Our target is a peptidase M56 domain-containing protein from Flavobacteriia, or possibly one domain of it. The site we are looking at is a largely hydrophobic surface of strands and helices, bordered by a loop rich in basic residues.

Here is the target: MWIIQTSLLKKYRGMTLFPLLLVSHEADVHDEVFINHERIHAAQQKELLIIFFYLWYVINYLLLRTKYDHHQAYRNIVFEREAYAMERNLNYLTDRKWWSFLKFYHGAS

And here is the starting design, an 89-residue minibinder: SKKALAELKKAIDEYAPDADPNDPDAMDLVETFKNIYEILKQVKNPAAAKQVANTIKALVYFVLSVKDKSLRKPVIKALLGMLGTPPNQ

Structure prediction before any mutation:
């Protein structure tokens, strides 16, 4: 996992593109909660062979949009639910099992 | 990685004219793809740069393949959210 600080992201705070983590601001490179959030996305991308992560993400979003607005749909994408729920647990990735995102559907935590 | 970057550039150049200029999310995604391309040109790890270039190329061609405008709009919003950019709508 390579963390790269760059001014070229413009409006983005950070972007996880396994095996890269792109970060706009140097202060955020040291923000442990922000970095852990993005490392959780890297683990999701890796275990899903990258391409299946994007397909699942888009399909999950589209299904949620049949019932919810954009903001609620985004926050309920299973990968986002895992990342937001666990970002403050800095040891989470040490013990994370394959497919742990599946626990975050429909009220999982 | 120079070949993967050239193929990514080609994919972005094919997609950019097809993007709806009146859709701010579509324009944001085009800019995001171009900015990632510029970042990858500076990445010193060639395997990492190649992997990300291939990933973004696949996403560019995926968006280009969604011809139904009503389906493409929410697909673009999903990708912006995944890439860390809040959608404009």
């Amino acid at each position: 996992m390579w963390i790269i600080q760059t001014s070229l992201l413009k409006k983005y705070r950070g972007m996880t593109l396994f095996p890269l983590l792109l970060v706009s601001h140097e202060a955020d490179v040291h923000d442990e909660v922000f970095i852990n959030h993005e490392r959780i996305h890297a683990a999701q991308q890796k275990e899903l062979l990258i391409i299946f992560f994007y397909l699942w993400y888009v399909i999950n979003y589209l299904l949620l949009r049949t019932k919810y607005d954009h903001h609620q749909a985004y926050r309920n994408i299973v990968f986002e639910r895992e990342a937001y729920a666990m970002e403050r647990n800095l040891n989470y990735l040490t013990d994370r099992k394959w497919w742990s995102f599946l626990k975050f559907y429909h009220g999982a935590s | 990685s120079k070949k993967a970057l050239a193929e990514l550039k080609k994919a972005i150049d094919e997609y950019a004219p097809d993007a709806d200029p009146n859709d701010p999310d579509a324009m944001d995604l085009v800019e995001t793809f171009k900015n990632i391309y510029e970042i990858l040109k500076q990445v010193k790890n060639p395997a990492a740069a190649k992997q990300v270039a291939n990933t973004i190329k696949a996403l560019v061609y995926f968006v280009l393949s969604v011809k139904d405008k009503s389906l493409r709009k929410p697909v673009i919003k999903a990708l912006l959210g995944m890439l860390g950019t809040p959608p404009n709508q």

The binder's second helix lies along the target's strands and basic loop, its fourth meets the helical face around Y57 and V58, and its third spans the two regions. Every structure and every shift in binding you will see comes from computation, with no measurement to confirm it. We compare each trial with the baseline, meaning the best design so far.

We begin with N45V and G84L, which leave the predicted hold on the target as it was. Valine keeps the asparagine's contact with the target's W2. The new leucine rests against the target's Y12 and M15, but binder L83 lets go of M15, so one contact may simply replace another.

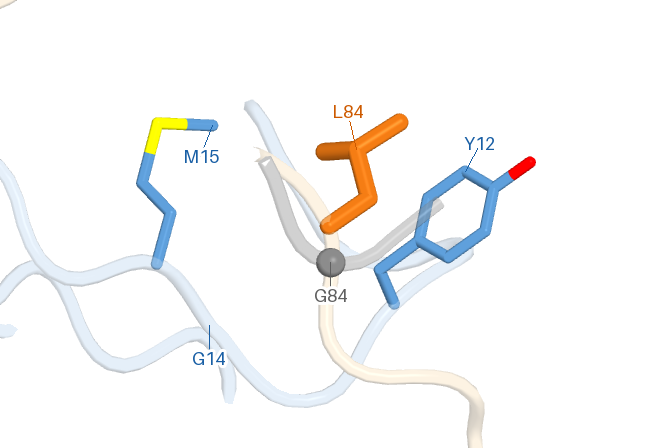
G84L beside target Y12, G14 and M15, with the old residue gray, the new one orange and the target's residues blue. The close-ups each come from a single predicted structure, whose polar contacts are dashed; a bond that most other predictions lack is treated as absent in the text.

Next, Q51H is predicted to make a far worse binder than the baseline. The glutamine, in the third helix, lies against the target's P19 and I50, which histidine only grazes. Binder M82 also loses its backbone hydrogen bond to target Y57. Perhaps a rigid ring cannot settle where the flexible glutamine does.

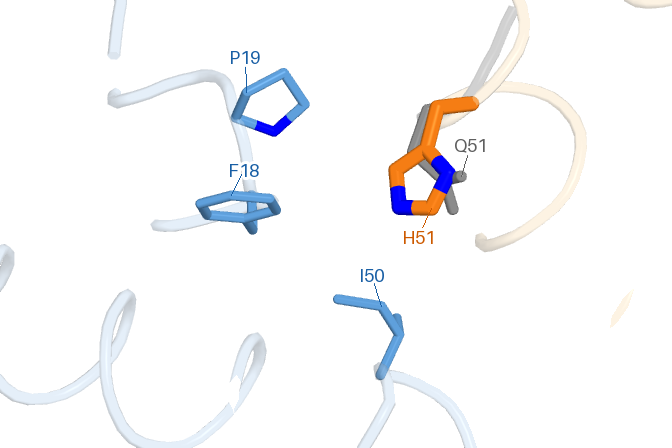
Q51H near target F18, P19 and I50.

With N45L and A78Y, the computed strength of binding shrinks sharply. Position 45 still touches the target's W2. Alanine 78 sits against target V58 and Y61, whereas tyrosine keeps only Y61, and binder L71, P74 and V75 all lose target L62. The large ring plausibly pries the fourth helix away, although we cannot separate the two mutations.

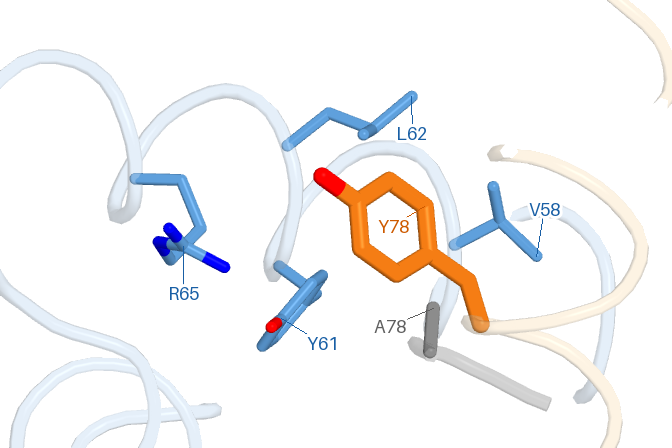
A78Y facing target V58, Y61, L62 and R65.

With L59V and L71E, the modelled interface binds no differently. The shorter valine still reaches the target's Y54, while glutamate gives up the leucine's contact with target L62. That contact appears dispensable.

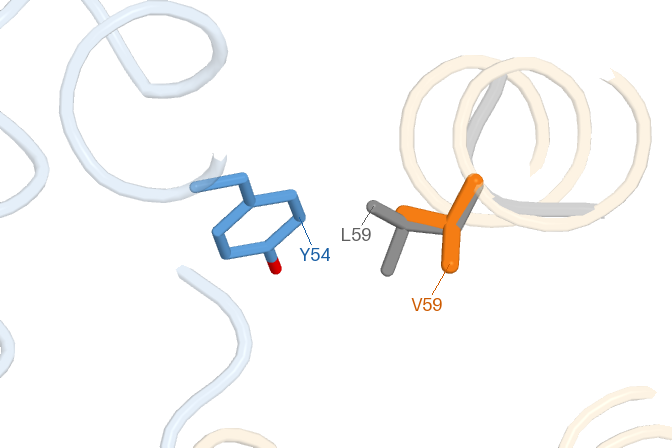
L59V beside target Y54.

V75L leaves the expected hold about where it was. Valine touches the target's V58 and L62; leucine keeps only V58, and binder L71 also slips off L62. Either hydrophobic side chain seems to serve.

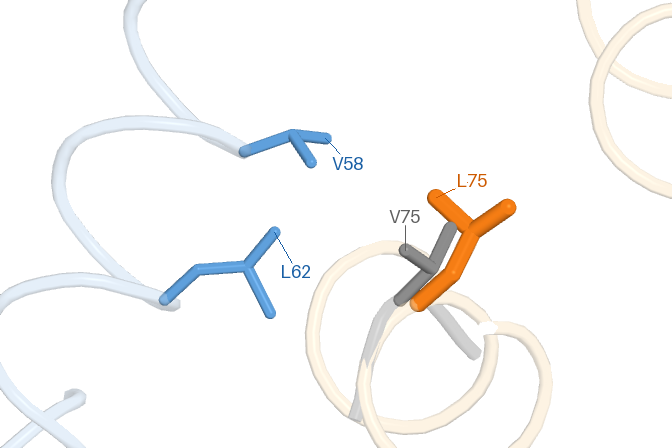
V75L with target V58 and L62.

The variant with I39N and G84I is predicted to be about as good a binder as the baseline. Asparagine 39 loses the target's L8 and L9 but keeps T6 and L22, adding a hydrogen bond to T6. Isoleucine 84 leans on target Y12, binder T85 bonds to the backbone of target G14, and binder L83 loses target M15. Gains and losses may cancel.

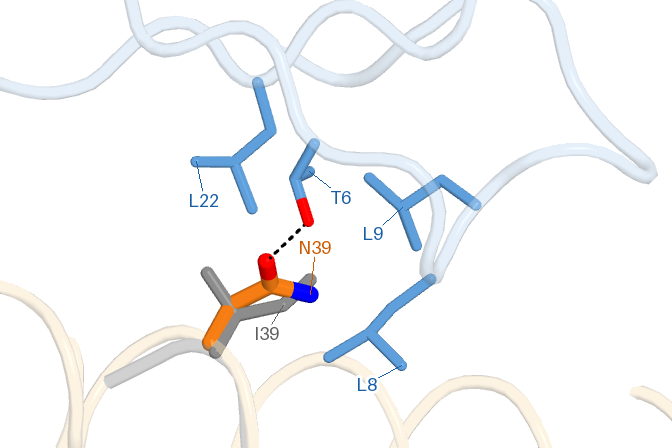
I39N among target T6, L8, L9 and L22.

With F62L and P87K, the predicted strength of binding grows. Binder position 62 goes from brushing the target's V58 to making no lasting contact. Proline 87 has no regular partner, but lysine lies along the target's K10 through R13, reaches H25, and hydrogen-bonds to the backbones of K10 and K11. Binder L80 adds a backbone bond to target Y12. Removing proline frees a backbone NH and may let the tail fit this loop, though F62L could contribute too. Both mutations enter the baseline.

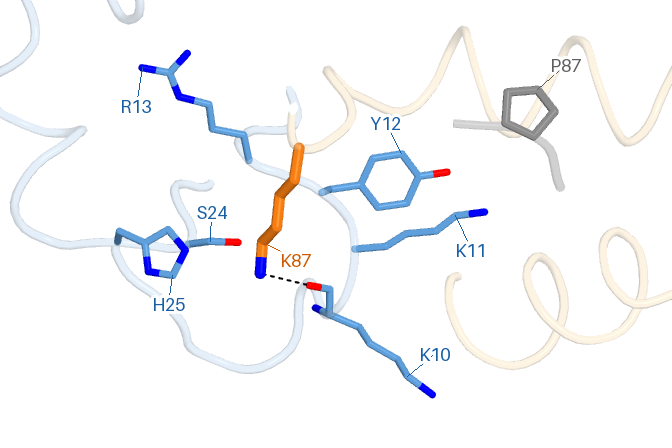
P87K by target K10 through R13 and H25, with the old binder overlaid on the new pose.

With T55F, the modelled interface binds worse. Both side chains touch the target's I50 and Y54, but nearby binder Q51 trades its contact with target P19 for a hydrogen bond to the F18 backbone. The bulkier ring may disturb its neighbour's fit.

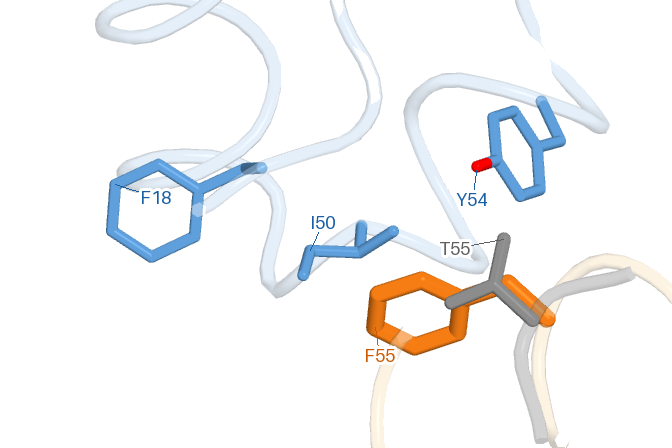
T55F near target F18, I50 and Y54.

P74G with G81P leaves the computed hold essentially unchanged. Glycine 74 only skims target L62, where the proline rested, and binder V75 loses that residue too. Position 81 swaps a backbone hydrogen bond to target Y57 for contact with target Y74, with no evident net benefit.

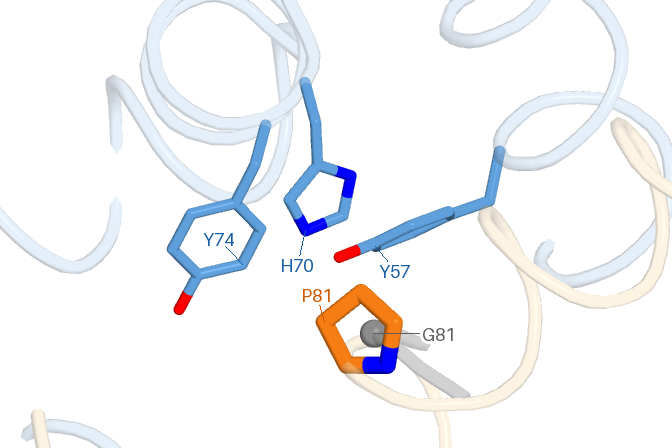
G81P with target Y57, H70 and Y74.

E38S with P74E gives a better predicted binder than the baseline. Binder position 38 hardly reaches the target's L8 either way. Glutamate 74 keeps the contact with target L62 and adds a salt bridge to R65, while binder T32 gains a hydrogen bond to target Y12. Some contacts go, including backbone bonds from binder L80 and G81. The reach to R65 is a tempting explanation, but neither mutation is tested alone. We carry both forward.

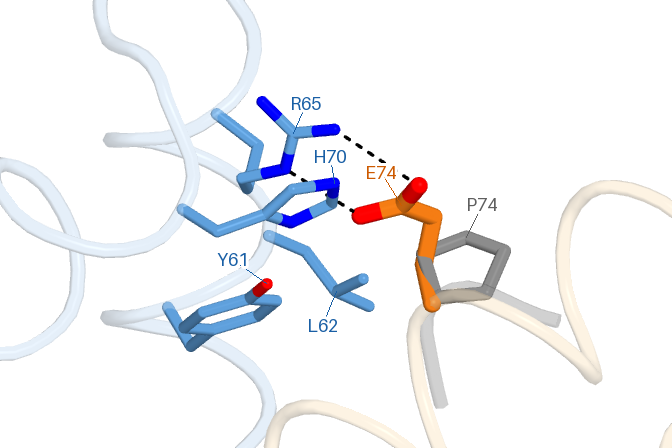
P74E facing target Y61, L62 and R65.

With N35E and K87A, the expected strength of binding persists. Position 35 leaves the target's L8 and moves its hydrogen bond to the backbone of K10. In this baseline's model, lysine 87 rests only on target R13, which alanine just brushes. So the lysine side chain may not be essential to the earlier gain.

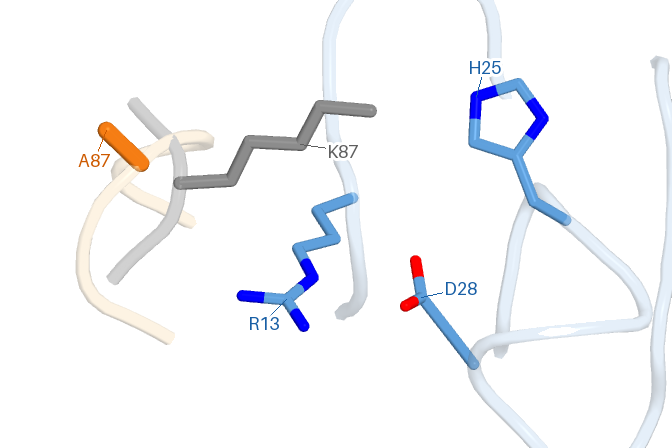
K87A near target R13, H25 and D28.

With V52W and L62V, the modelled interface binds far worse. Binder position 62 has little contact to lose. Valine 52 nestles against the target's L17 and L20; tryptophan abandons L20, reaches Q45, I50 and Y54, and bonds to the L17 and F18 backbones. Meanwhile, binder T32, I36 and I39 lose links to target Y12, L17 and T6, respectively. The likely reading of this pair is that tryptophan makes its new contacts by displacing the second helix.

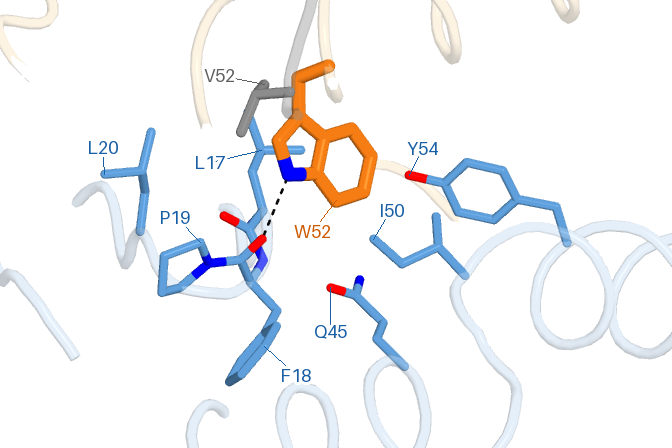
V52W among target L17, F18, L20, Q45, I50 and Y54.

A58V with P86F leaves the predicted hold much the same. Valine makes fuller contact with the target's I51, and phenylalanine meets target Y74, whereas proline only skirted Y84. The contacts don't explain why this extra packing brings nothing.

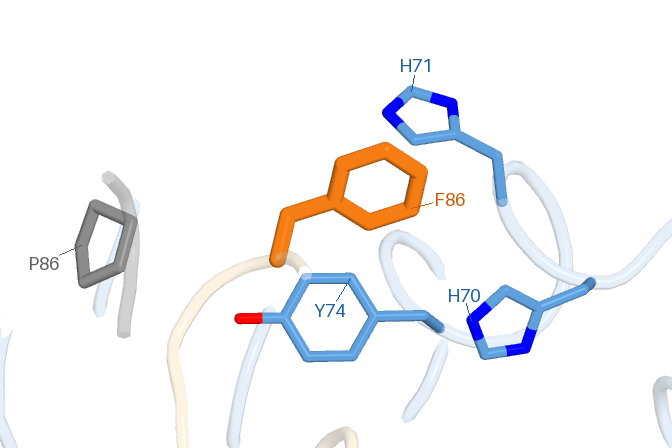
P86F by target H70, H71 and Y74, with the old binder overlaid on the new pose.

The A58G and M82H variant is computed to bind about as well as the baseline. Glycine drops a marginal contact with the target's I51. Histidine keeps the methionine's partners, target F53, Y54 and Y57, adds H41, and hydrogen-bonds to Q45, Y54 and the T16 backbone. Binder T32, however, loses target Y12. That loss, or the cost of burying a polar ring, may offset the new bonds.

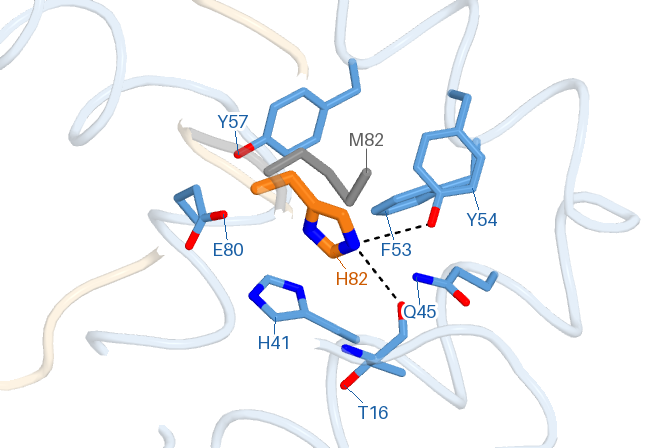
M82H among target T16, H41, Q45, F53, Y54 and Y57.

With M82A alone, the predicted strength of binding grows. Alanine still touches the target's Y54 and Y57, but gives up F53 and the backbone bond to Y57, and binder T32 again loses target Y12. In return, the backbones of binder L80, G81 and T85 bond to target Y12, Y57 and R13, respectively. A small side chain may let this stretch settle in a way that methionine and histidine do not. M82A joins the baseline.

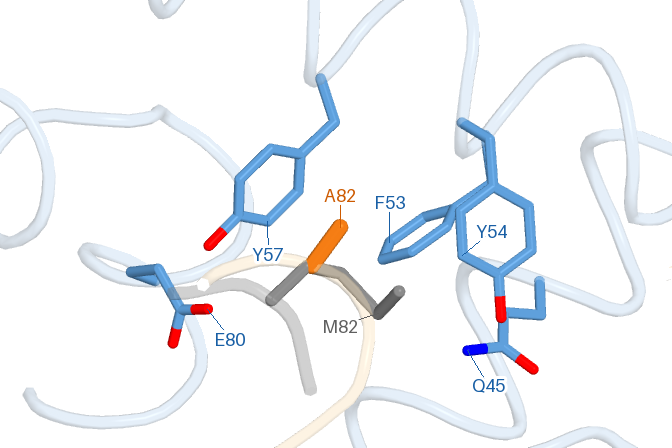
M82A with target F53, Y54 and Y57.

With E74L, the modelled interface binds no differently. Leucine loses the salt bridge but lies against both L62 and R65 of the target, and binder K77 picks up target H70. If position 74 helps, then, reaching R65 may matter more than carrying a charge.

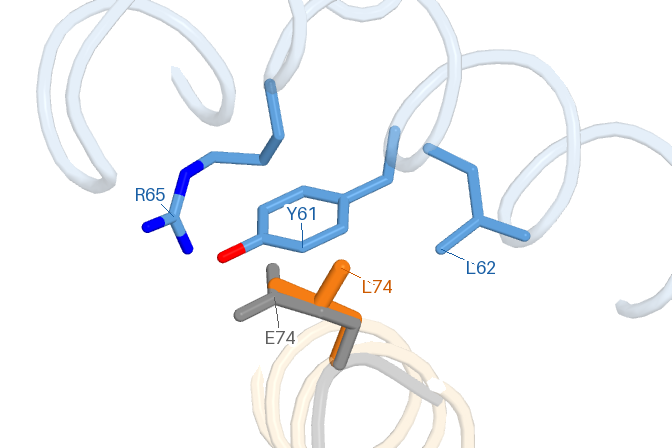
E74L beside target Y61, L62 and R65.

L80A leaves the expected hold as it was. Both residues bond to the target's Y12 through their backbone, which probably explains why the side chain can be trimmed.

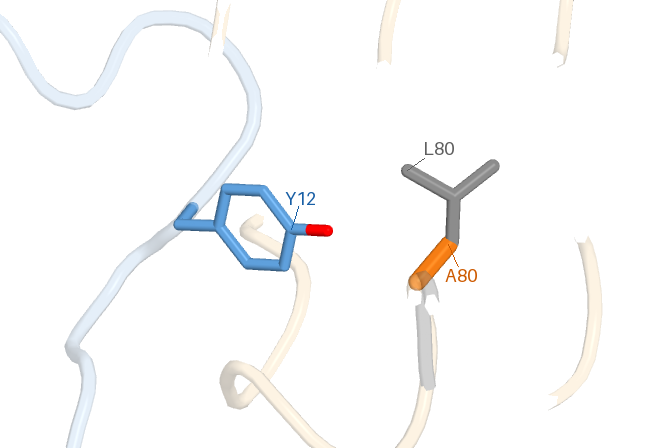
L80A next to target Y12.

D28N with T85V is predicted to match the baseline. Asparagine forfeits the salt bridge to the target's K11, but binder E31 takes it over. Valine keeps the backbone pairing with target R13 and G14, and trades a hydrogen bond to target E38 for contact with F34. Each loss seems to be compensated, and the baseline stands.

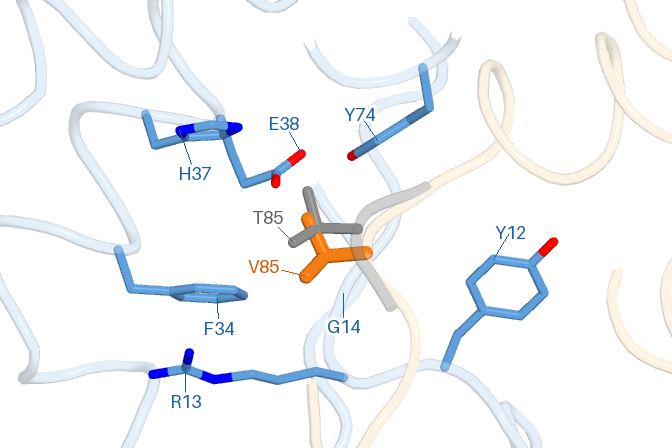
T85V near target R13, G14, F34 and E38.

The best design overall therefore carries E38S, F62L, P74E, M82A and P87K. It is predicted to bind far better than the start, and its interface is modelled with confidence.

Here is its sequence: SKKALAELKKAIDEYAPDADPNDPDAMDLVETFKNIYSILKQVKNPAAAKQVANTIKALVYLVLSVKDKSLRKEVIKALLGALGTPKNQ

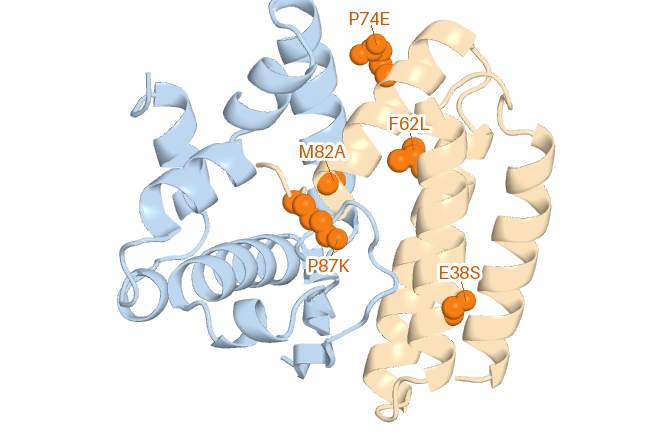
The whole final complex, with the target pale blue, the binder pale orange and the side chains that differ from the start as orange spheres.

So what does this target want from a binder? The predictions favor a hydrophobic face of modest side chains. Binder I36, I39, V52 and I56 cover the target's strands around L17, while L59, V75, A78 and L79 cover its helix from Y54 to Y61. They prefer glutamine to histidine at binder position 51, threonine to phenylalanine at 55, and alanine to methionine at 82, where the surrounding backbone can then bond to the target.

On the less direct evidence of paired mutations, they also favor a residue other than proline at binder position 87, beside the basic loop, and one at 74 that reaches target R65, whether glutamate or leucine. What they discourage is bulky rings at binder positions 51, 52, 55 and 78, though the evidence at 52 and 78 also comes from pairs. On this surface, a side chain that lets its neighbours fit seems to be worth more than one that merely touches more of the target.